The starting design was a 94-residue minibinder that set its second and third helices, and the loop between them, against a largely helical face of its target, a bacterial toxin.

Target sequence: MSNYILSEQALDDINRIWIYTAENWSLELADRYYNLIFDEIEYIAANFQMARDFGTVRKDYRCSKVKSHLIFFRITKANEIEVVRVLHERMDIEIRLSE

Starting design: QSIKVQKERQKLKEELKDKMQDYMIDNVVDKKLFDSLDSILKHIVNDSNKRPLALEPKLALLKFIVRKSKLSDGDKDSLIKIMKDIDKKYKKVN

Backbone model:
């Protein structure tokens, strides 16, 4: 069983994506995008050793892409990741990853 | 065990809808506001998503709509309390 944890900021990011999509598109599309994000998080947790699929932003952070969003994560234990942020690809990533 | 957890979560989603609708029928006169809240509540009950975190953004949207509405502070507080009470129970199922 692959393990991951979500930071408080990552959970808030995901919730804001759901709300934005629900408000601008539909509740159905918001649910589908929510599921795509969590499917990718689960994929990362199972497969994070494949380095070429995960970009590097900072010393300890890697990322993966779902549609127009990037999932930023770090390895916290031998077989565990922490999702630190989920940000739109057009955002200023360096500023947003700063506390 | 997973099936038992999912049944309890579904029961809480239905309790949320029922308690909110019961309050809204007597206290929410604005049809547009009523329909907006009601459509989200029905969506919550009909959503087959098994991930427990799926409820959080939907509650956040409901709270936002209630807080921005023209309801009295008393009505806002009552609706938000229903949501908070259910959320507390929902988180304990995990």
């Amino acid at each position: 069983m692959s393990n991951y944890i979500l930071s408080e900021q990552a959970l808030d990011d995901i919730n804001r994506i759901w709300i934005y999509t629900a408000e601008n598109w539909s509740l159905e599309l918001a649910d589908r995008y929510y599921n795509l994000i969590f499917d990718e998080i689960e994929y990362i947790a199972a497969n994070f050793q494949m380095a070429r699929d995960f970009g590097t932003v900072r010393k300890d952070y890697r990322c993966s892409k779902v549609k127009s969003h990037l999932i930023f994560f770090r390895i916290t234990k031998a077989n565990e990741i922490e999702v630190v942020r989920v940000l739109h690809e057009r955002m200023d990533i360096e500023i947003r990853l700063s506390e | 065990q997973s099936i038992k957890v999912q049944k309890e979560r579904q029961k809480l989603k239905e309790e949320l809808k029922d308690k909110m609708q019961d309050y809204m029928i007597d206290n929410v006169v604005d049809k547009k506001l009523f329909d907006s809240l009601d459509s989200i509540l029905k969506h919550i009950v009909n959503d087959s998503n098994k991930r427990p975190l799926a409820l959080e953004p939907k509650l956040a949207l409901l709270k936002f709509i209630v807080r921005k509405s023209k309801l009295s502070d008393g009505d806002k507080d009552s609706l938000i309390k229903i949501m908070k009470d259910i959320d507390k129970k929902y988180k304990k199922v995990n």

In helix 2, binder His43 met target Leu27 and Asp31. From the loop, binder Arg51 reached target Asp39 and Glu42, while helix 3 ran across target Phe38, Tyr34, Trp18 and Ile19. All structures and effects were computed rather than measured, each effect by comparing how a structure prediction model rated the interfaces. Each variant was made from, and compared with, the reference, meaning the best design up to that point. Residues not labelled as the target's belong to the binder.

The p.His43Leu variant was expected to be a much weaker binder than the starting design. His43 had rested against target Leu27 and Asp31 and hydrogen-bonded to the latter, whereas with leucine the binder could not be placed reliably. A leucine side chain cannot bond to a carboxylate, which may have contributed.

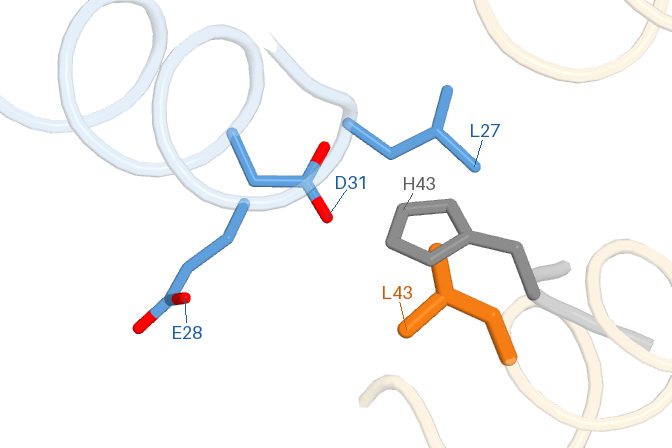
The p.His43Leu swap near target Leu27, Glu28 and Asp31, with the old side chain in gray, the new one in orange and target residues in blue. The close-ups each come from a single predicted structure, whose polar contacts are dashed; the text goes by what most predictions agree on, which may be fewer bonds.

Predicted affinity was far lower with p.Pro57Asn. In helix 3, Pro57 had lain against target Asn15 and Trp18, and no dependable binding mode emerged without it. Its compact, nonpolar ring probably suited the tryptophan surface better than a polar amide did.

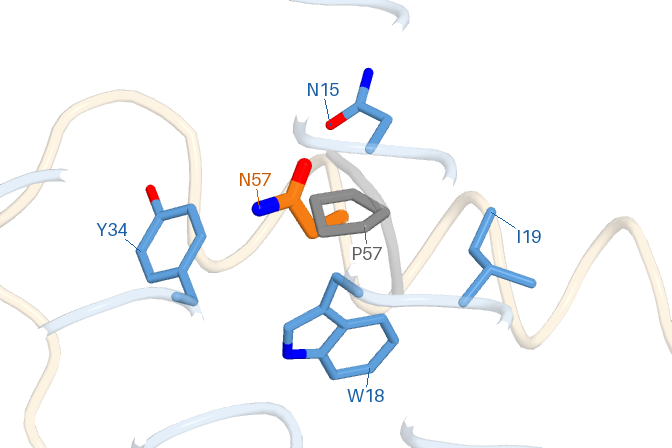
The p.Pro57Asn swap with target Asn15, Trp18, Ile19 and Tyr34.

The double swap p.Leu53Thr/p.Lys58His was computed to be strongly unfavorable. Leu53 had contacted target Leu11 and Phe38, and Lys58 had lain along target Trp18 while forming a salt bridge with target Asp31. The variant's placement was uncertain. Both a smaller hydrophobic surface and a lost positive charge were plausible causes, which this variant alone could not separate.

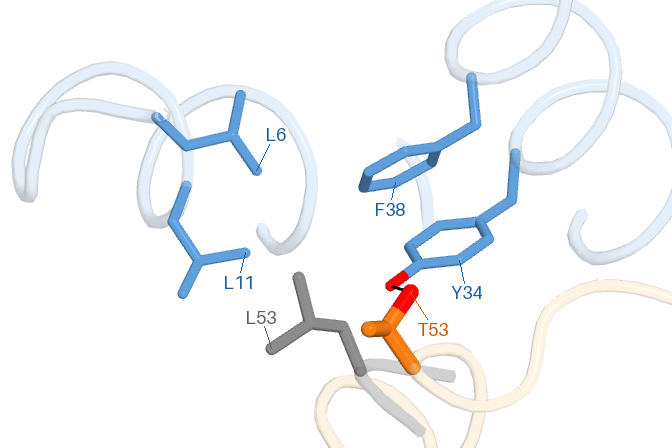
The p.Leu53Thr swap with target Leu6, Leu11, Tyr34 and Phe38.

With p.Ala60Leu, the design was expected to be a stronger binder. Alanine at this helix 3 position had only grazed target Ile19, while leucine settled against both target Asn15 and Ile19. The larger side chain presumably filled unused space beside the existing interface. This variant became the reference.

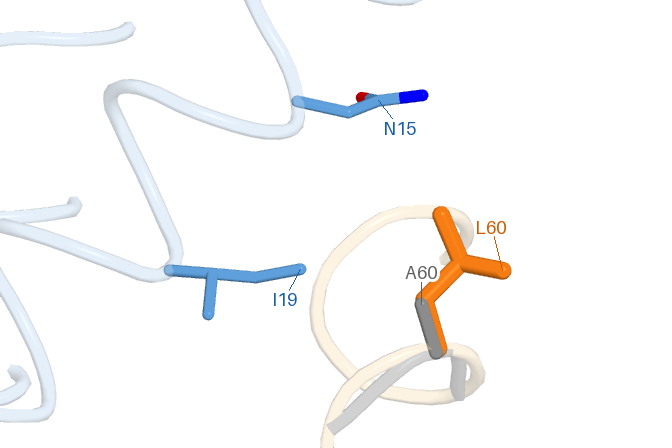
The p.Ala60Leu swap beside target Asn15 and Ile19.

For p.Glu56Gly/p.Lys58Arg, predicted affinity was much lower. Glycine gave up the hydrogen bond from Glu56 to target Asn15. Arginine stayed on target Trp18 but, despite its charge, made no salt bridge to target Asp31. Leu53 also shifted from target Leu11 and Phe38 to target Trp18 and Tyr34. Glycine may have loosened the helix, or arginine may have fitted poorly, but neither swap was tested alone.

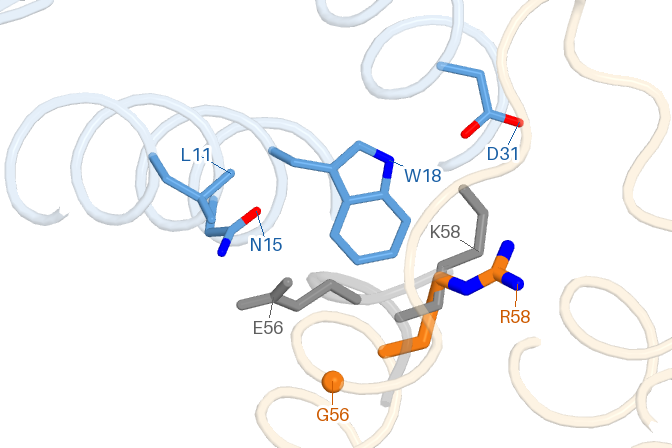
The p.Glu56Gly/p.Lys58Arg swaps with target Leu11, Asn15, Trp18 and Asp31.

The p.Ser39Trp/p.Asn49Ser variant was computed to be unfavorable. Tryptophan in helix 2 rested on target Leu27, which Ser39 had hardly reached, but the shorter Ser49 lost the loop's hydrogen bond from that position to target Asn35. Glu56 also lost its bond to target Asn15, and Leu61 its contact with target Glu23. The added nonpolar contact apparently did not offset these losses.

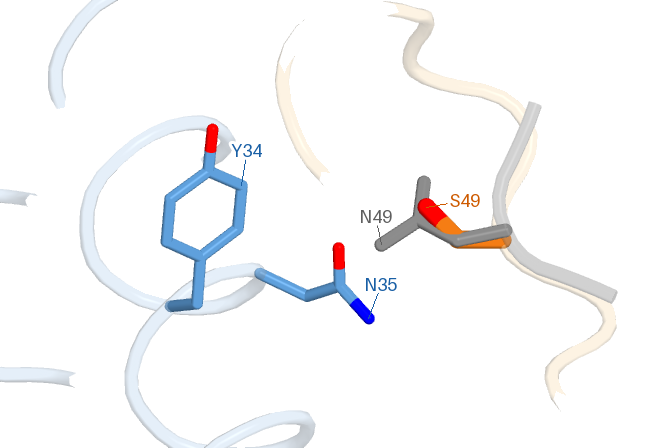
The p.Asn49Ser swap beside target Tyr34 and Asn35.

Introducing p.Pro57Tyr gave a design expected to be a far weaker binder. Tyrosine kept contact with target Asn15, reached target Ile19 and hydrogen-bonded to target Asp12, but left target Trp18. Leu53 was again displaced from target Leu11 and Phe38, and the Ala54 backbone lost its bond to target Tyr34. The bulky ring seemed to unseat helix 3, at a cost that outweighed its new contacts.

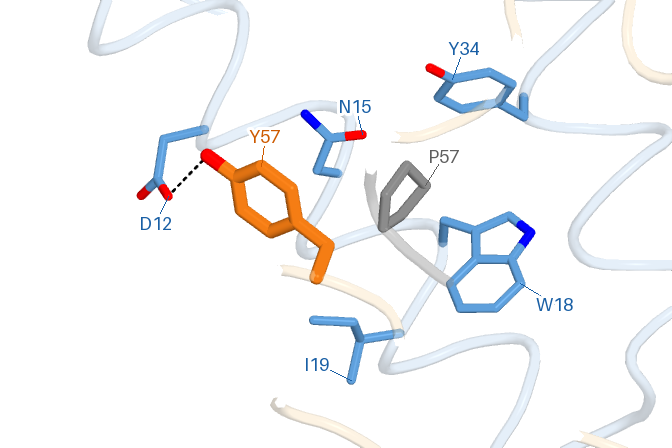
The p.Pro57Tyr swap with target Asp12, Asn15, Trp18, Ile19 and Tyr34.

Predicted affinity was sharply lower for p.His43Tyr. Tyrosine retained the contact with target Leu27 and the hydrogen bond to target Asp31, and it added packing against target Glu28 and Asp31 and a bond to the backbone of target Leu27. These contacts did not explain the decline.

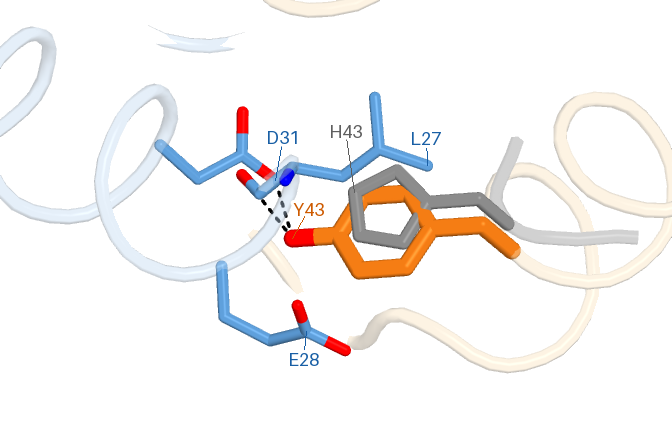
The p.His43Tyr swap with target Leu27, Glu28 and Asp31.

The combination p.His43Ile/p.Arg51Asn was computed to be highly unfavorable. No trustworthy arrangement of the complex was obtained. Isoleucine could not replace the histidine's hydrogen bond to target Asp31, and the short, neutral asparagine could not reproduce the salt bridges from Arg51 to target Asp39 and Glu42. Either loss could have mattered.

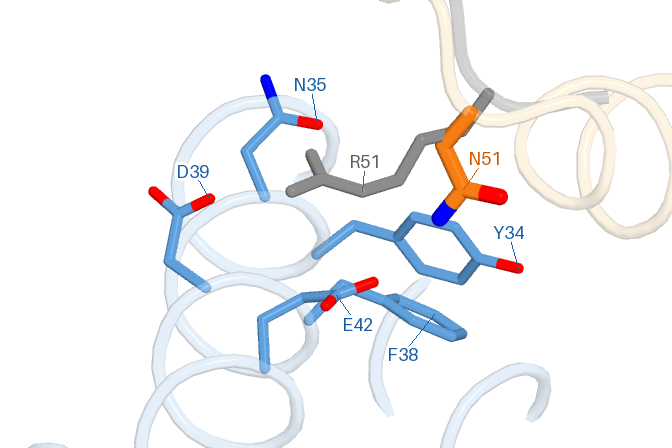
The p.Arg51Asn swap with target Tyr34, Asn35, Phe38, Asp39 and Glu42.

On its own, p.Leu53Thr left predicted affinity about the same, and it was not carried forward. Threonine kept the contact with target Leu11 and the backbone bond to target Tyr34. It lost target Phe38, and Ala54 no longer packed against target Tyr34, but a new hydrogen bond from Thr53 to that tyrosine may have compensated. This tolerance implicated p.Lys58His, alone or in combination, in the earlier double swap.

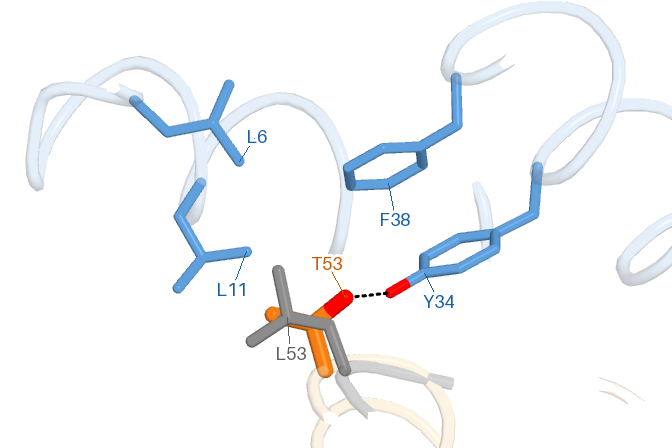
The single p.Leu53Thr swap among target Leu6, Leu11, Tyr34 and Phe38.

Predicted affinity was higher with p.Asp47Ser. Asp47 had held a negative charge in the loop close to target Asp31, whereas the neutral serine made only glancing contact. Relief of repulsion was the likely benefit, even though Asn49 lost its bond to target Asn35 and Leu53 its contact with target Leu11. The swap joined p.Ala60Leu in the reference.

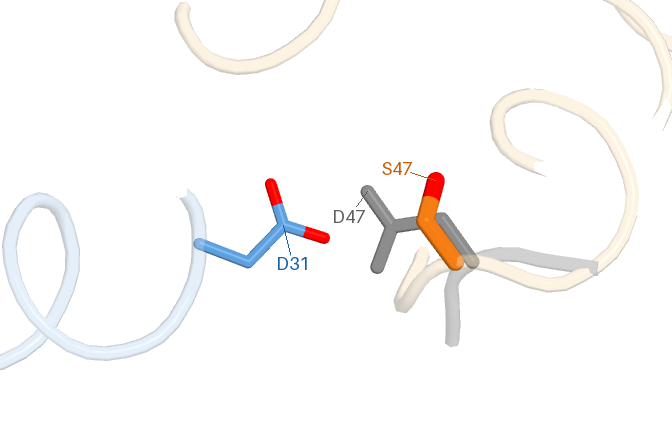
The p.Asp47Ser swap beside target Asp31.

The p.Leu53Arg/p.Lys58Glu variant was expected to be a much weaker binder. Glu58 remained on target Trp18 but faced target Asp31 with a like charge. Arg53 took over the salt bridge to that aspartate, giving up target Phe38 and its backbone bond to target Tyr34, and Ala54 lost its hold on the same tyrosine. Charge reversal and the rearranged start of helix 3 probably both contributed.

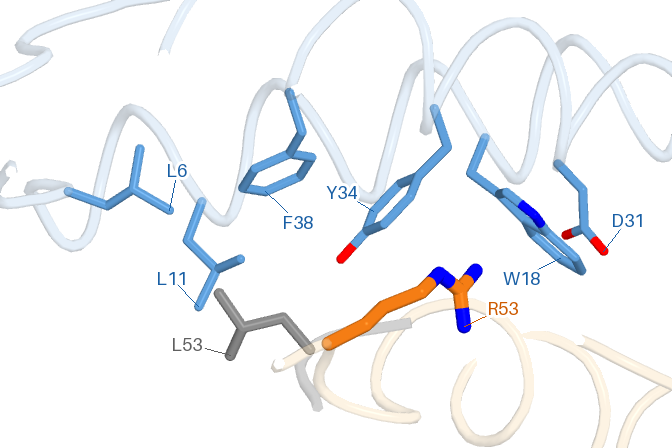
The p.Leu53Arg swap with target Leu11, Trp18, Asp31, Tyr34 and Phe38.

Together, p.Arg51Tyr/p.Phe64Lys were computed to be favorable. Tyr51 gave up the arginine's salt bridges but lay across target Asn35, Phe38, Asp39 and Glu42, hydrogen-bonding to both the side chain and backbone of that aspartate. Neighboring Lys50 now paired with target Asp39, and Pro57 gained contact with target Tyr34. Lys64 formed a salt bridge with target Glu23, which phenylalanine had scarcely met. Broader packing and better charge pairing could each have helped, and both swaps entered the reference.

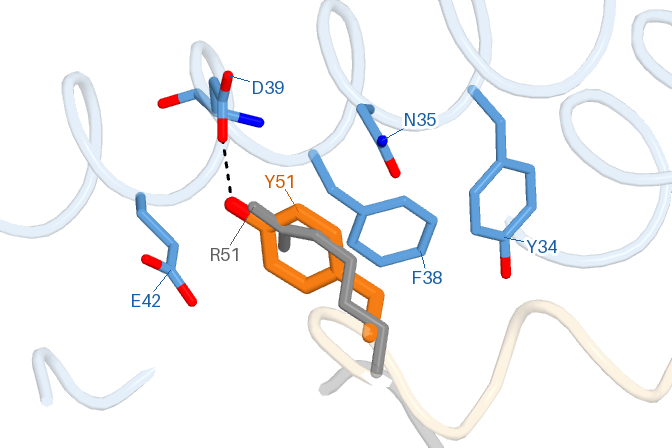
The p.Arg51Tyr swap with target Tyr34, Asn35, Phe38, Asp39 and Glu42.

With p.Ser47His/p.Lys50Gln, predicted affinity was essentially unchanged, and the reference was retained. His47 only brushed target Glu28 and Asp31. Gln50 lost the salt bridge to target Asp39, while Asn49 regained its bond to target Asn35. The Lys50 bridge thus appeared dispensable or readily compensated.

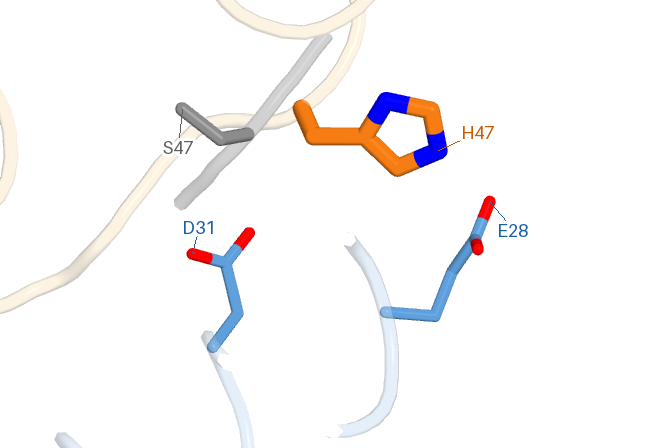
The p.Ser47His swap near target Glu28 and Asp31.

The p.Leu60Ile swap was computed to be roughly neutral and was not kept. Isoleucine covered target Asn15 and Ile19 just as leucine had, suggesting that nonpolar bulk mattered more here than the position of the branch.

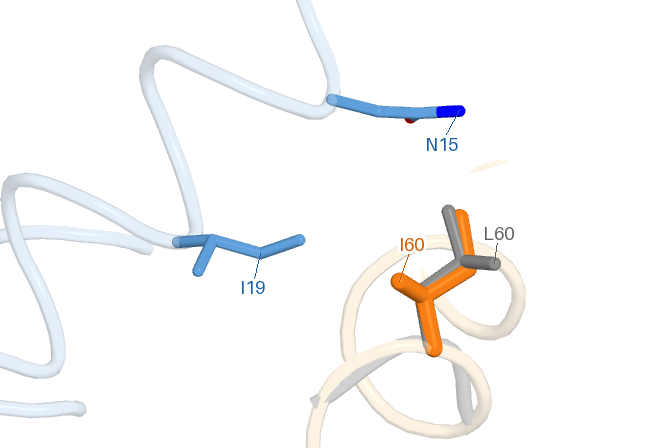
The p.Leu60Ile swap beside target Asn15 and Ile19.

For p.His43Tyr/p.Pro57Gln, predicted affinity was far lower. Tyr43 made the same contacts as when introduced alone. Gln57 stayed on target Trp18 and Tyr34 but left target Asn15, Tyr51 loosened its hold on target Asp39, and the Leu53 backbone lost its bond to target Tyr34. Single swaps at both positions had been costly, so either could have been responsible.

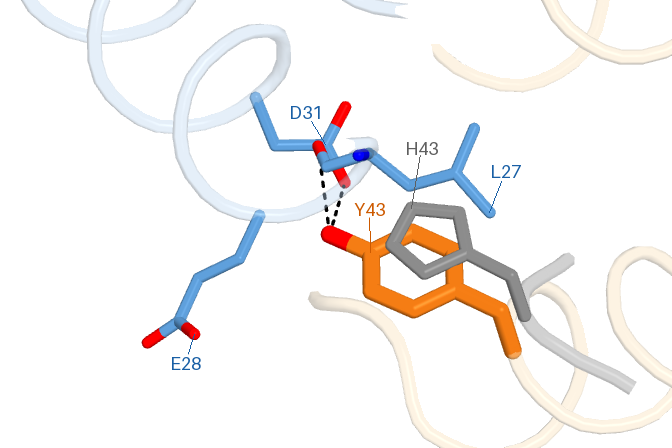
The p.His43Tyr swap of this pair, with target Leu27, Glu28 and Asp31.

A design carrying p.Lys58Gln was expected to be a weaker binder. Glutamine preserved the contact with target Trp18 but not the salt bridge to target Asp31. Although Asn49 gained contacts, Leu53 lost target Phe38 and its backbone bond to target Tyr34. The result suggested that the lysine's salt bridge helped to hold helix 3 in position.

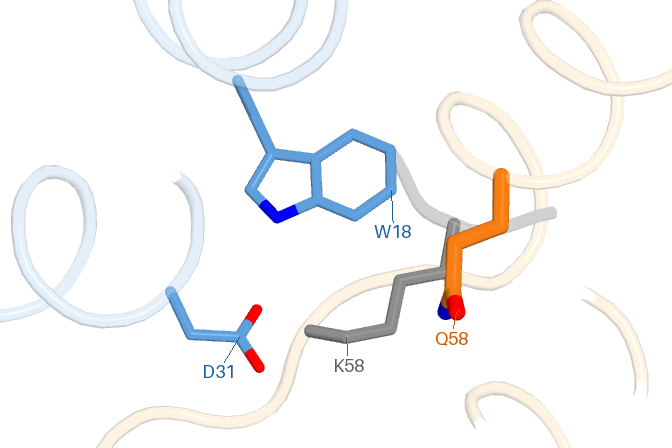
The p.Lys58Gln swap with target Trp18 and Asp31.

The p.Leu61Glu swap was computed to be unfavorable. Leucine had nestled against target Trp18, Ile19 and Glu23. Glutamate lost target Ile19 and brought its charge close to target Glu23, so poorer hydrophobic packing and repulsion were the probable costs.

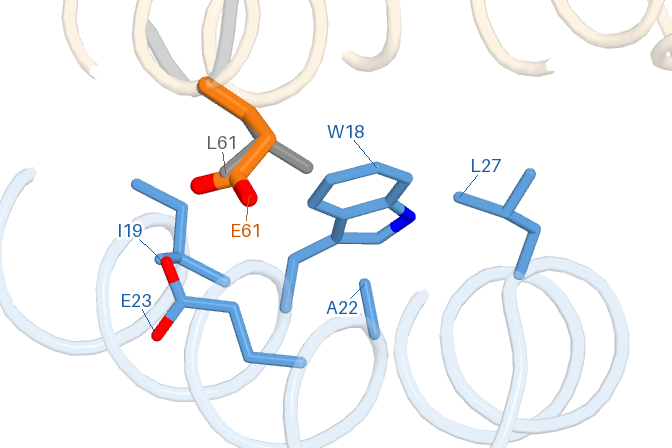
The p.Leu61Glu swap with target Trp18, Ile19, Ala22, Glu23 and Leu27.

Predicted affinity was little changed by p.Glu56Gln, which was not adopted. In the reference, Glu56 merely skirted target Leu11 and Asn15. Glutamine formed a hydrogen bond to the latter, perhaps worth little at the edge of the interface, where water competes.

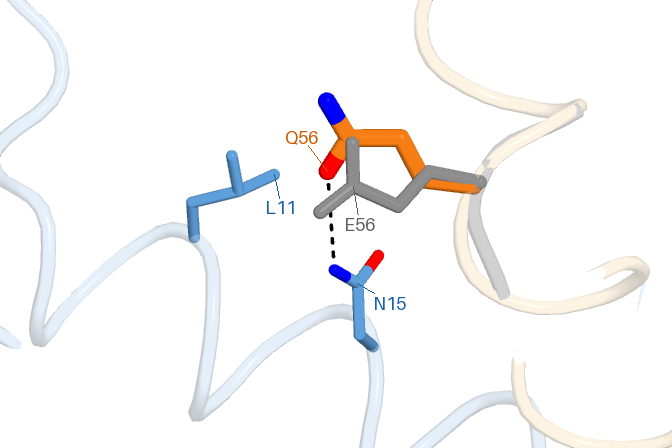
The p.Glu56Gln swap near target Leu11 and Asn15.

The best design overall carried p.Asp47Ser/p.Arg51Tyr/p.Ala60Leu/p.Phe64Lys. It was expected to be a much stronger binder than the starting design, and its interface was modelled with confidence.

Final design: QSIKVQKERQKLKEELKDKMQDYMIDNVVDKKLFDSLDSILKHIVNSSNKYPLALEPKLLLLKKIVRKSKLSDGDKDSLIKIMKDIDKKYKKVN

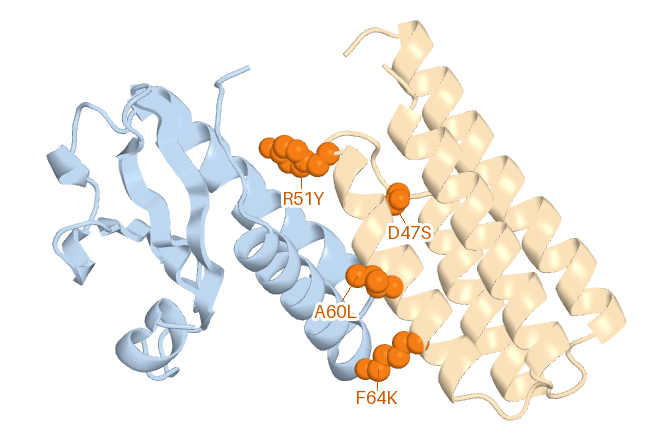
The whole final complex, with the target in pale blue, the binder in pale orange and side chains that differ from the start as orange spheres.

Overall, the predictions favored a binder that covered target Trp18 and Ile19 with closely fitting nonpolar groups: proline at 57, leucine or isoleucine at 60, and leucine at 61. Around target Asp31, they favored histidine at 43, lysine at 58 and an uncharged residue at 47. Tyrosine at 51, spanning target Phe38 and Asp39, and lysine at 64, opposite target Glu23, were favored as a pair. The backbone at 53 and 54 engaged target Tyr34, with leucine or threonine acceptable at 53, and positions 50 and 56 tolerated glutamine. The predictions argued against acidic side chains near target Asp31 or Glu23, and against replacing His43, Pro57 or Lys58, even with residues that made more contacts.